Engineer: The target is the tRNA threonylcarbamoyladenosine biosynthesis protein TsaE.

Target sequence: MKHEFKSISADQTIEFGKRLAALLKLGDIVLLTGDLGAGKTTITKGIAKGLNITEKVNSPTFNILKIYLKGDKPLFHIDAYRLEDDKRDIGLDEYIGEAGITVIEWPMYIKHLVPSEALEIKITHCDLTSRNIVISGSGHYTKVVSVIAKEFK

Starting minibinder: NQEIREIRAEIRELTQDIEDLERKLQRLKREYEEAKRRGDSREVVEELKRRVRRTERLIYLVKFHREYLREYLREAIREEAERARQ

Modelled complex:
Amino acid sequence: MKHEFKSISADQTIEFGKRLAALLKLGDIVLLTGDLGAGKTTITKGIAKGLNITEKVNSPTFNILKIYLKGDKPLFHIDAYRLEDDKRDIGLDEYIGEAGITVIEWPMYIKHLVPSEALEIKITHCDLTSRNIVISGSGHYTKVVSVIAKEFK
Amino acid sequence: NQEIREIRAEIRELTQDIEDLERKLQRLKREYEEAKRRGDSREVVEELKRRVRRTERLIYLVKFHREYLREYLREAIREEAERARQ
């Protein structure tokens, strides 16, 4: 199932991430793609907010992974951007499972570790403040996409 | 070095998280054993068992990540020392 909508501001993109968090369960995997600066980390901030994580959420830098344990569910935030040139396997597949929610930015650089069933989100620029968001998924993620499609047009 | 300070801070945070999770694990194990002793329903006992196992998994993952960061920190300190000699 696939749905496309426009976000007119960073606040609306955060609200989408917040609503998405309420629909996610332990073991769910979210794949974020899109241009640099398009809003992948903004969606992640929204998800963290929806999980009641109060820590500051930035893209991981040197360690490609940040773990947030103080919200409603554990959040594993992976940014694979640096893995384009460094194919180091640090056991990222360990974070796929029932222990938490996994959000992966730039998942194409670890494609071999990503399961076939995941929630996919692509965010691209429309203008300075507007973004185009495409959400898609199969299996149990179909229900997540259908709820978002009713609420974000 | 800002990076070294950030890595050290994250290692400290993960260490506190592990301690908190280990305390939670002991509480959950006690609850699980008490539920078995009381003869609570299978649903209650199995849910507590799942919470124990999930917490054990999470401790493993946080320890695994902390060890990666410790190695990264040692490497960053070595690189800083090498730059200082130039």
């Amino acid at each position: 199932m696939k749905h496309e909508f426009k976000s007119i501001s960073a606040d609306q993109t955060i609200e989408f991430g917040k609503r998405l968090a309420a629909l996610l369960k332990l073991g769910d995997i979210v794949l974020l793609t899109g241009d640099l600066g398009a809003g992948k980390t903004t969606i992640t901030k929204g998800i963290a907010k929806g999980l009641n994580i109060t820590e500051k959420v930035n893209s991981p830098t040197f360690n490609i992974l940040k773990i947030y344990l103080k919200g409603d569910k554990p959040l594993f935030h992976i940014d694979a951007y640096r893995l384009e040139d460094d194919k180091r396997d640090i056991g990222l597949d360990e974070y796929i499972g029932e222990a938490g929610i996994t959000v992966i930015e730039w998942p194409m650089y670890i494609k071999h570790l990503v399961p076939s069933e995941a929630l996919e989100i692509k965010i691209t620029h429309c203008d300075l403040t507007s973004r185009n968001i495409v959400i898609s998924g199969s299996g149990h993620y179909t229900k997540v996409v259908s709820v978002i499609a009713k609420e974000f047009k | 070095n800002q990076e070294i300070r950030e890595i050290r801070a994250e290692i400290r945070e993960l260490t506190q998280d592990i301690e908190d999770l280990e305390r939670k694990l002991q509480r959950l194990k006690r609850e699980y054993e008490e539920a078995k002793r009381r003869g609570d329903s299978r649903e209650v006992v199995e849910e507590l068992k799942r919470r124990v196992r999930r917490t054990e998994r999470l401790i493993y993952l946080v320890k695994f990540h902390r060890e990666y960061l410790r190695e990264y920190l040692r490497e960053a300190i070595r690189e800083e020392a090498e730059r200082a000699r130039q």

The structures are computer models, and every effect on binding is predicted from them rather than measured.

True or false: p.Glu67Gly in the binder weakens predicted binding.

Analyst: False; it hardly shifts. Neither glutamate nor glycine makes a lasting target contact from this spot on the binder's second helix. The starting design remains the parent sequence.

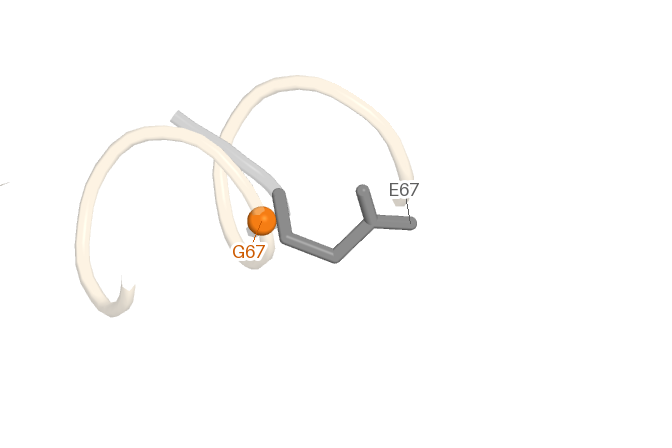
The p.Glu67Gly site, with no target residue near enough to draw; close-ups show old side chains gray, new ones orange and target residues blue. In every panel, a dashed line is a polar contact in that particular model; the discussion ignores those that don't recur across predictions.

Engineer: Is predicted binding impaired by p.Ile7Val?

Analyst: No, it's preserved. In the binder's first helix, valine rests against the target's Phe62 as isoleucine does, so the extra carbon seems dispensable. The parent sequence stays.

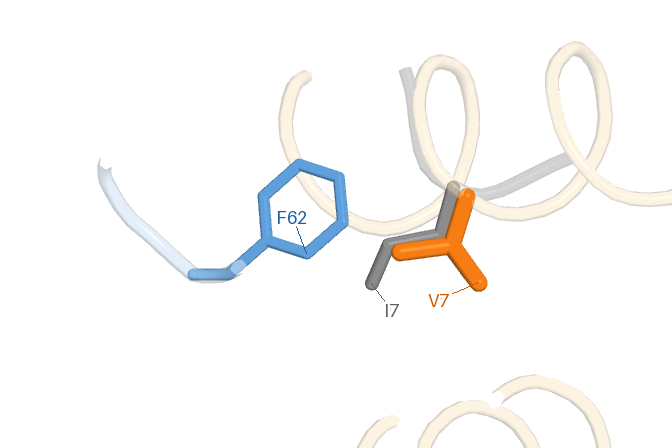
Substitution p.Ile7Val beside target Phe62.

Engineer: Which direction does the predicted affinity move with p.Leu21Tyr and p.Tyr72Phe?

Analyst: Downward, so both are dropped. Leu21 only grazes target Leu69, whereas tyrosine leans on it and hydrogen-bonds to its backbone. Position 72 still meets target Phe62, but the binder's Phe64 loses target Ile90. That loss may matter, though neither substitution can be singled out.

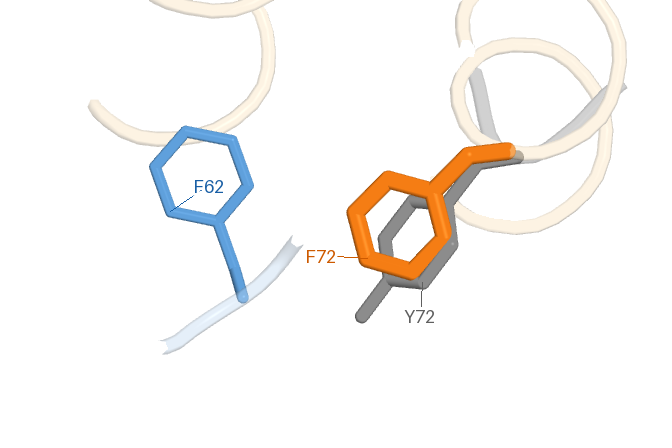
Substitution p.Tyr72Phe beside target Phe62.

Engineer: True or false: combining p.Glu6Ala, p.Glu13Lys, p.Phe64Leu and p.Tyr72Lys gives a weaker predicted binder.

Analyst: False, it's stronger, and this variant becomes the parent sequence. Glu13 pairs with target Lys66 but sits near the like-charged Glu55; lysine instead forms a salt bridge with Glu55 and hydrogen-bonds to the target's Ile67 backbone. Ala6 settles against target Phe62, and Leu64 trades target Ile90 and Gly91 for Glu94 and Tyr95. Lys72 keeps the Phe62 contact, bonds to its backbone and pairs with target Asp86, despite the positive Arg88 nearby. Better charge matching plausibly helps, but the credit belongs to the group.

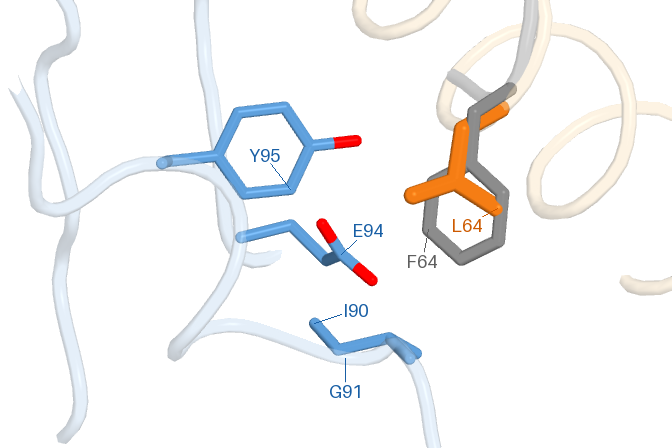
Substitution p.Phe64Leu with target Ile90, Gly91, Glu94 and Tyr95.

Engineer: Is binding expected to suffer with p.Arg57Met and p.Tyr60Lys?

Analyst: Yes, it's impaired, and neither is kept. Methionine gives up the arginine's salt bridge to target Glu94 and lies against target Ala99. Lys60 loses the tyrosine's faint contact with Glu94. Either could be responsible.

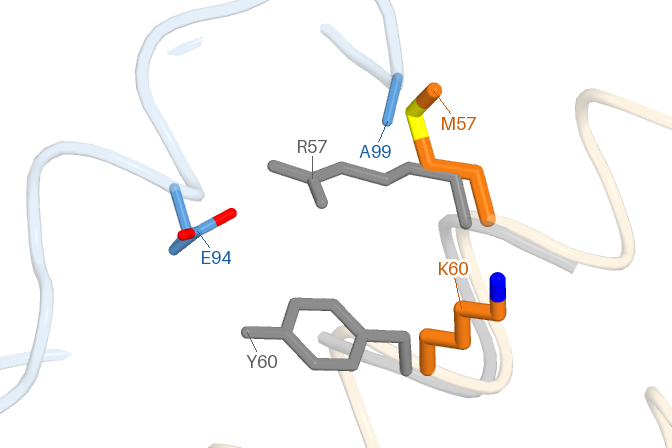
Substitutions p.Arg57Met and p.Tyr60Lys with target Glu94 and Ala99.

Engineer: Where does the predicted affinity go with p.Glu10Lys, p.Tyr60Phe, p.Leu61Phe and p.Leu69Phe?

Analyst: Steeply downward, and the variant is discarded. No reliable bound arrangement emerges, so its contacts are unknown. In the parent sequence, Glu10 touches target Lys66, Tyr60 skims target Glu94, Leu61 nestles against target Glu94 and Tyr95, and Leu69 meets target Asn63. Charge repulsion at 10 or crowding by the new rings are possible causes.

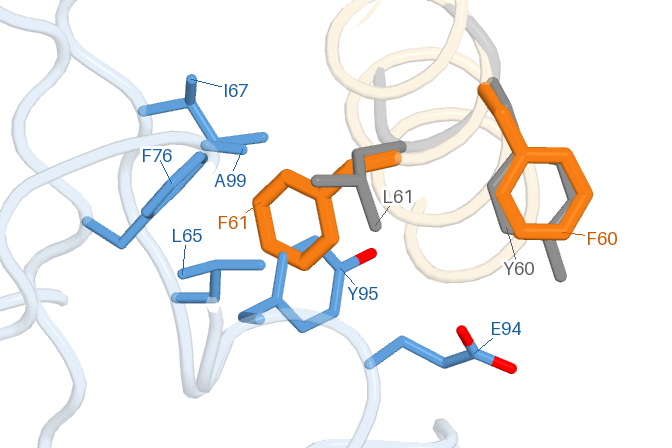
Substitutions p.Leu61Phe and p.Tyr60Phe, overlaid on the parent sequence's pose, with target residues including Phe76, Glu94 and Tyr95.

Engineer: True or false: p.Leu21Ile with p.Leu64Ser weakens binding in the model.

Analyst: True, so the parent sequence stands. Ile21 lets go of target Leu69, and the small, polar Ser64 only brushes Tyr95 where leucine covers target Glu94 and Tyr95. Lost hydrophobic contact probably outweighs the gains elsewhere, which include a salt bridge from binder Arg57 to target Glu98.

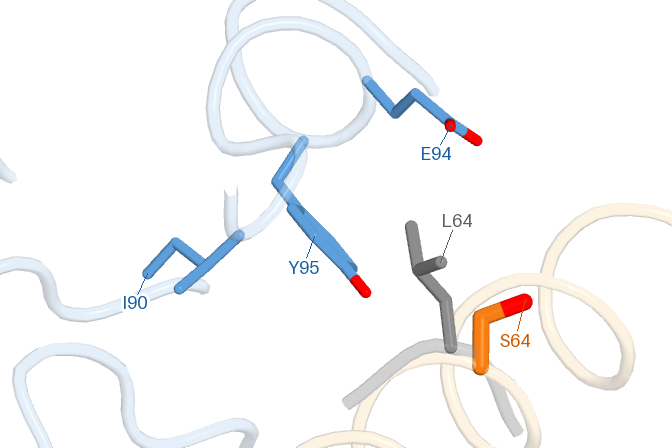
Substitution p.Leu64Ser with target Ile90, Glu94 and Tyr95.

Engineer: Do p.Val62Arg and p.Glu71Met impair predicted binding?

Analyst: Yes, severely, and both are dropped. The binder can't be placed on the target with any confidence. Val62 ordinarily sits against target Ile67, while Glu71 is at the fringe near target Arg88. A long, charged arginine in the valine's hydrophobic spot is the likelier problem, but that is inference.

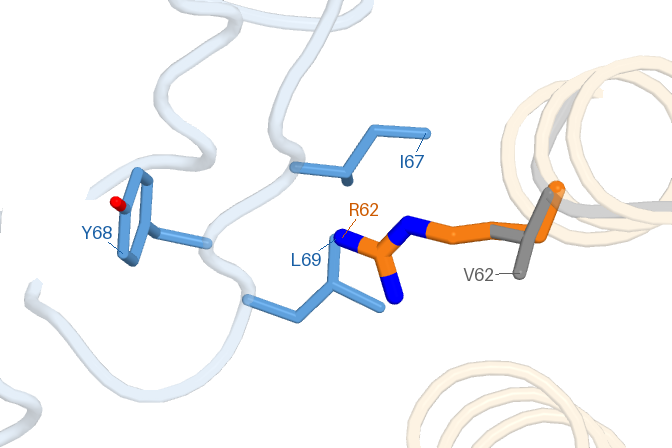
Substitution p.Val62Arg, overlaid on the parent sequence's pose, with target Ile67, Tyr68 and Leu69.

Engineer: Which way do p.Leu61Asp and p.Leu64Lys move the computed affinity?

Analyst: Far downward; neither carries forward. Both leucines lie against target Glu94 and Tyr95. Asp61 still meets Tyr95 but brings a negative charge close to Glu94, while Lys64 pairs with Glu94 and leaves Tyr95. The new salt bridge apparently can't pay for putting charges on a patch that suits nonpolar side chains.

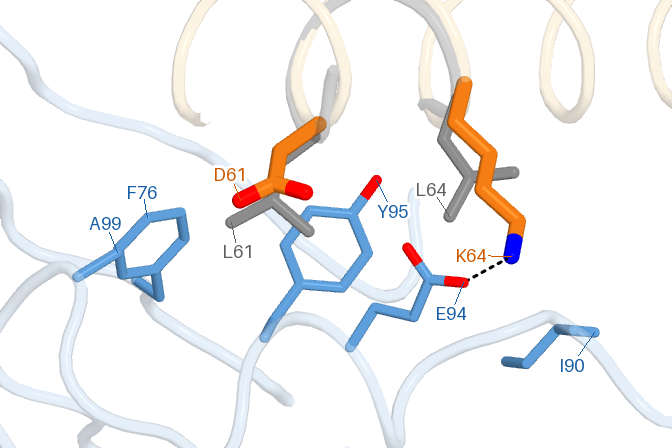
Substitutions p.Leu61Asp and p.Leu64Lys with target residues including Glu94 and Tyr95.

Engineer: True or false: p.Asp20Glu, p.Arg57Glu, p.Glu71Arg and p.Lys72Glu together weaken predicted binding.

Analyst: False; it's about level, and the parent sequence is retained. The longer Glu20 reaches target Lys70 for a salt bridge. Glu72 pairs with target Arg88 but gives up target Phe62 and Asp86. Glu57 trades target Glu94 for Ala99, and Arg71 has no stable partner. Gains and losses may cancel.

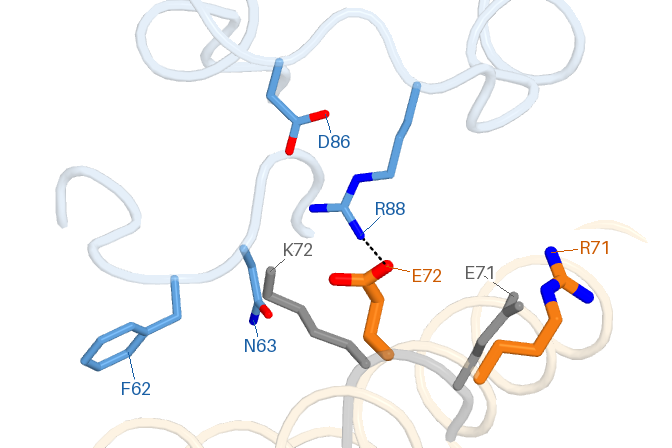
Substitutions p.Lys72Glu and p.Glu71Arg with target Phe62, Asn63, Asp86 and Arg88.

Engineer: Is modelled binding hurt by p.Ala6Gly and p.Glu75Tyr?

Analyst: No, it holds, though the variant isn't adopted. Gly6 loses target Phe62, Tyr75 loses the glutamate's salt bridge to target Arg88, and binder Glu10 parts from target Lys66. None of these contacts appears essential here.

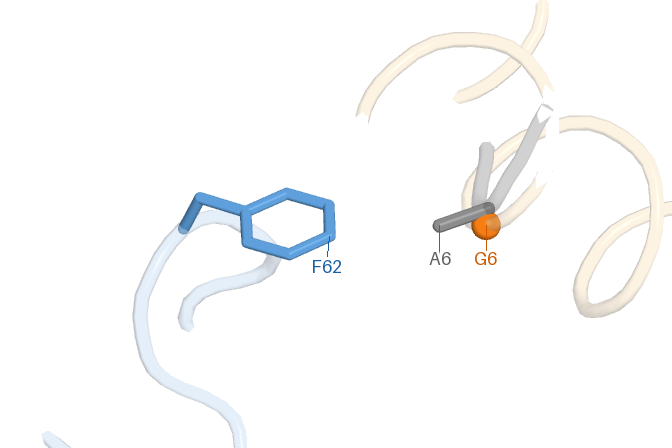
Substitution p.Ala6Gly near target Phe62.

Engineer: In which direction do p.Asp17Asn and p.Tyr68Phe take the predicted affinity?

Analyst: Nowhere; it stays put, as does the parent sequence. Asn17 touches target Leu69 just as aspartate does. Without a hydroxyl, Phe68 loses the hydrogen bond to target Asp86, but it keeps target Ile90 and adds Ile64. The ring may matter more than the hydroxyl.

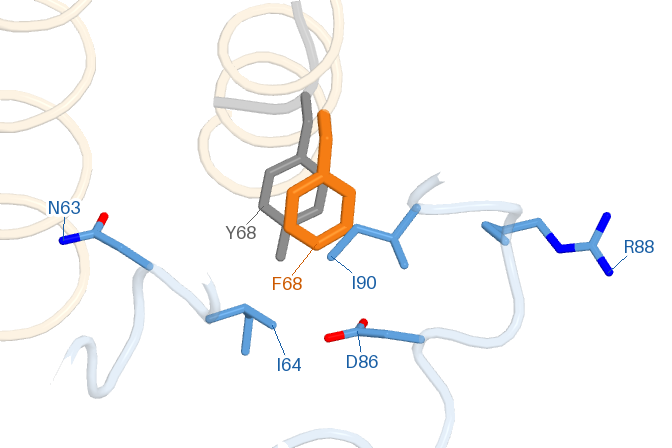
Substitution p.Tyr68Phe with target residues including Ile64, Asp86 and Ile90.

Engineer: True or false: p.Ala6Tyr, p.Leu64Tyr, p.His65Ser and p.Glu75Trp make a weaker predicted binder.

Analyst: True, much weaker, and all are discarded. His65 lies against target Leu65 and Ile67; serine hydrogen-bonds to target Asn63 and the Leu65 backbone but loses that close fit. Tyr64 moves from target Glu94 and Tyr95 to Leu92, and the backbone bonds from binder positions 61 and 65 to Tyr95 disappear. Tyr6 keeps target Phe62, while Trp75 loses target Arg88. Disruption around 64 and 65 is a plausible cause.

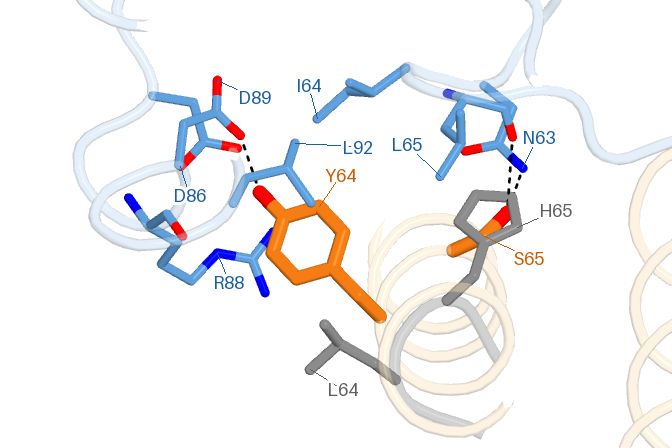
Substitutions p.His65Ser and p.Leu64Tyr with target residues including Asn63, Leu65 and Leu92.

Engineer: Is predicted binding impaired by p.Glu10Lys with p.Glu75Asp?

Analyst: Yes, heavily, so the pair is dropped. Lys10 leaves target Lys66 for Asn63, and Asp75 doesn't hold target Arg88 here. Binder Lys13 and Val62 also lose target Ile67, and Leu21 loses target Leu69. Repulsion between Lys10 and target Lys66 could be unsettling the first helix.

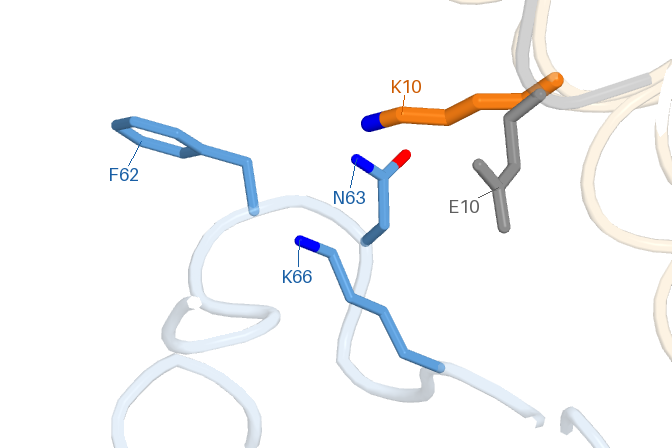
Substitution p.Glu10Lys with target Phe62, Asn63 and Lys66.

Engineer: Which direction does the expected affinity move with p.Arg57Ile and p.Leu64Ile?

Analyst: Sharply downward, and neither is kept. Ile57 loses the salt bridge to target Glu94 and scarcely reaches target Ala99. Ile64 keeps Glu94 but not target Tyr95. Isoleucine branches close to the backbone, which may suit both the helix and this surface less well.

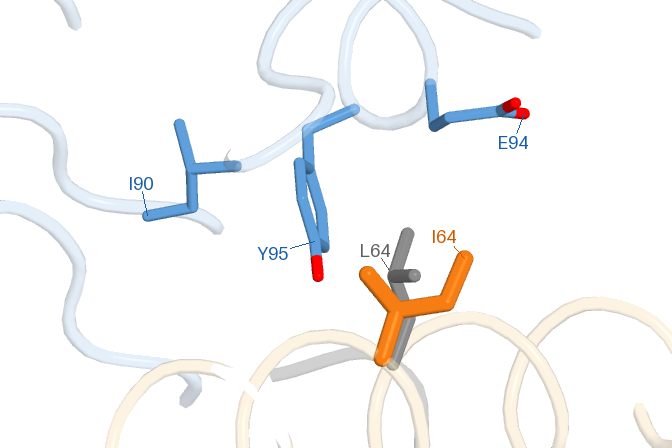
Substitution p.Leu64Ile with target Ile90, Glu94 and Tyr95.

Engineer: True or false: p.Arg57Ser alone weakens predicted binding.

Analyst: True, and the parent sequence stays. Serine loses the link to target Glu94 and finds nothing in its place. It is probably too short to reach the target.

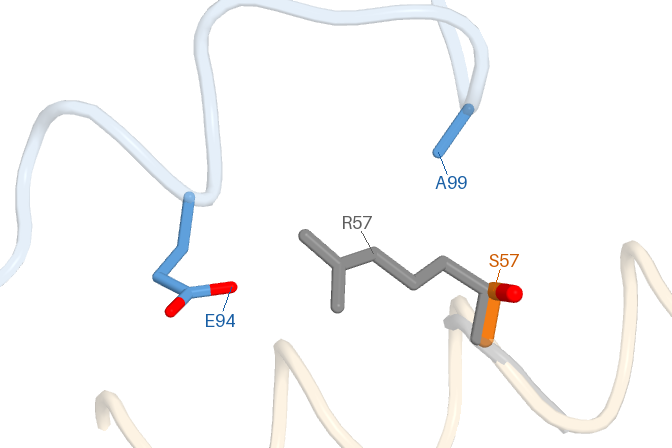
Substitution p.Arg57Ser with target Glu94 and Ala99.

Engineer: Does p.Glu75Asp on its own impair predicted binding?

Analyst: Not at all; it's enhanced, and this becomes the parent sequence. The shorter aspartate keeps the salt bridge to target Arg88, while binder Glu10 gains target Asn63 and Leu14 gains target Ile67. The helices may sit a little differently. This also points to Lys10 as the trouble in the earlier pairing.

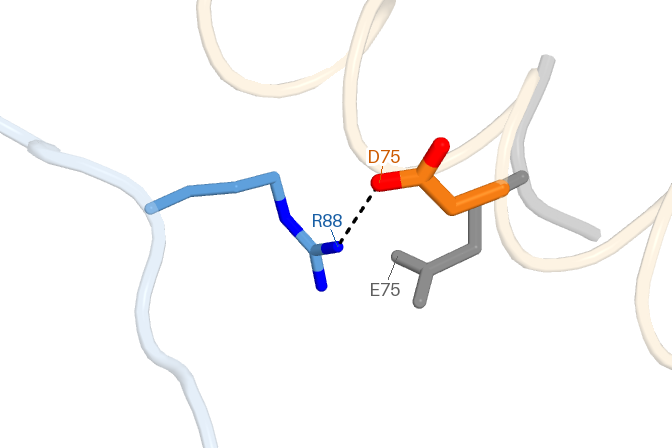
Substitution p.Glu75Asp with target Arg88.

Engineer: Where does the predicted affinity move with p.Arg57Gln and p.Glu67Gly?

Analyst: Upward, and both carry forward. Gln57 exchanges the salt bridge to target Glu94 for contact with target Ala99, and position 67 still touches nothing. Glycine was neutral in the starting design, which hints at glutamine, but it isn't isolated here. The contacts don't fully explain the gain, since Met57 and Glu57 also reach Ala99 in variants that don't improve.

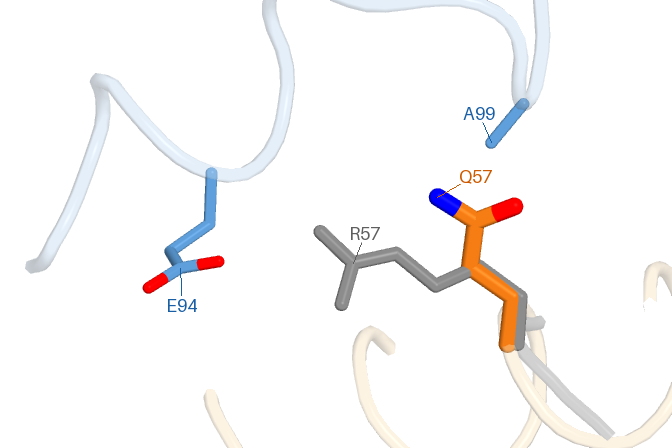
Substitution p.Arg57Gln with target Glu94 and Ala99.

Engineer: Which design comes out best overall?

Analyst: That last variant, which has a confidently modelled interface and is predicted to bind far better than the start. It carries p.Glu6Ala, p.Glu13Lys, p.Arg57Gln, p.Phe64Leu, p.Glu67Gly, p.Tyr72Lys and p.Glu75Asp.

Final sequence: NQEIRAIRAEIRKLTQDIEDLERKLQRLKREYEEAKRRGDSREVVEELKRRVRRTEQLIYLVKLHRGYLREKLRDAIREEAERARQ

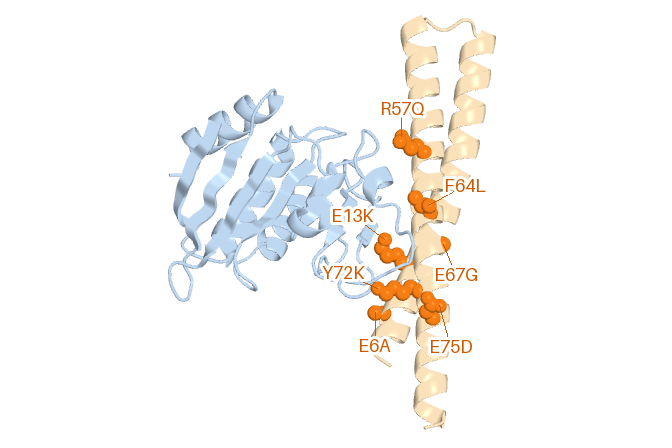
The whole final complex, with the target pale blue, the binder pale orange and side chains that differ from the start as orange spheres.

Engineer: What does this target want from a binder?

Analyst: The predictions favor a largely nonpolar center on the second helix: leucines at 61 and 64 against target Glu94 and Tyr95, Val62 against target Ile67, His65 along target Leu65 and Ile67, and an aromatic ring at 68 over target Ile90. These preferences come from grouped substitutions, so each is tentative.

Around that center, they favor matched charges: Glu10 near target Lys66, Lys13 opposite target Glu55, and Asp75 with target Arg88. Leu21 adds hydrophobic contact with target Leu69. Position 57 seems to suit a fairly long polar side chain, with no need for a salt bridge, while 7, 17 and 67 accept the changes tried.

They disfavor lysine at 10, serine at 57, and charged, much smaller or bulkier replacements at 61, 62, 64 and 65. A new salt bridge or hydrogen bond is not expected to make up for losing the close fit there.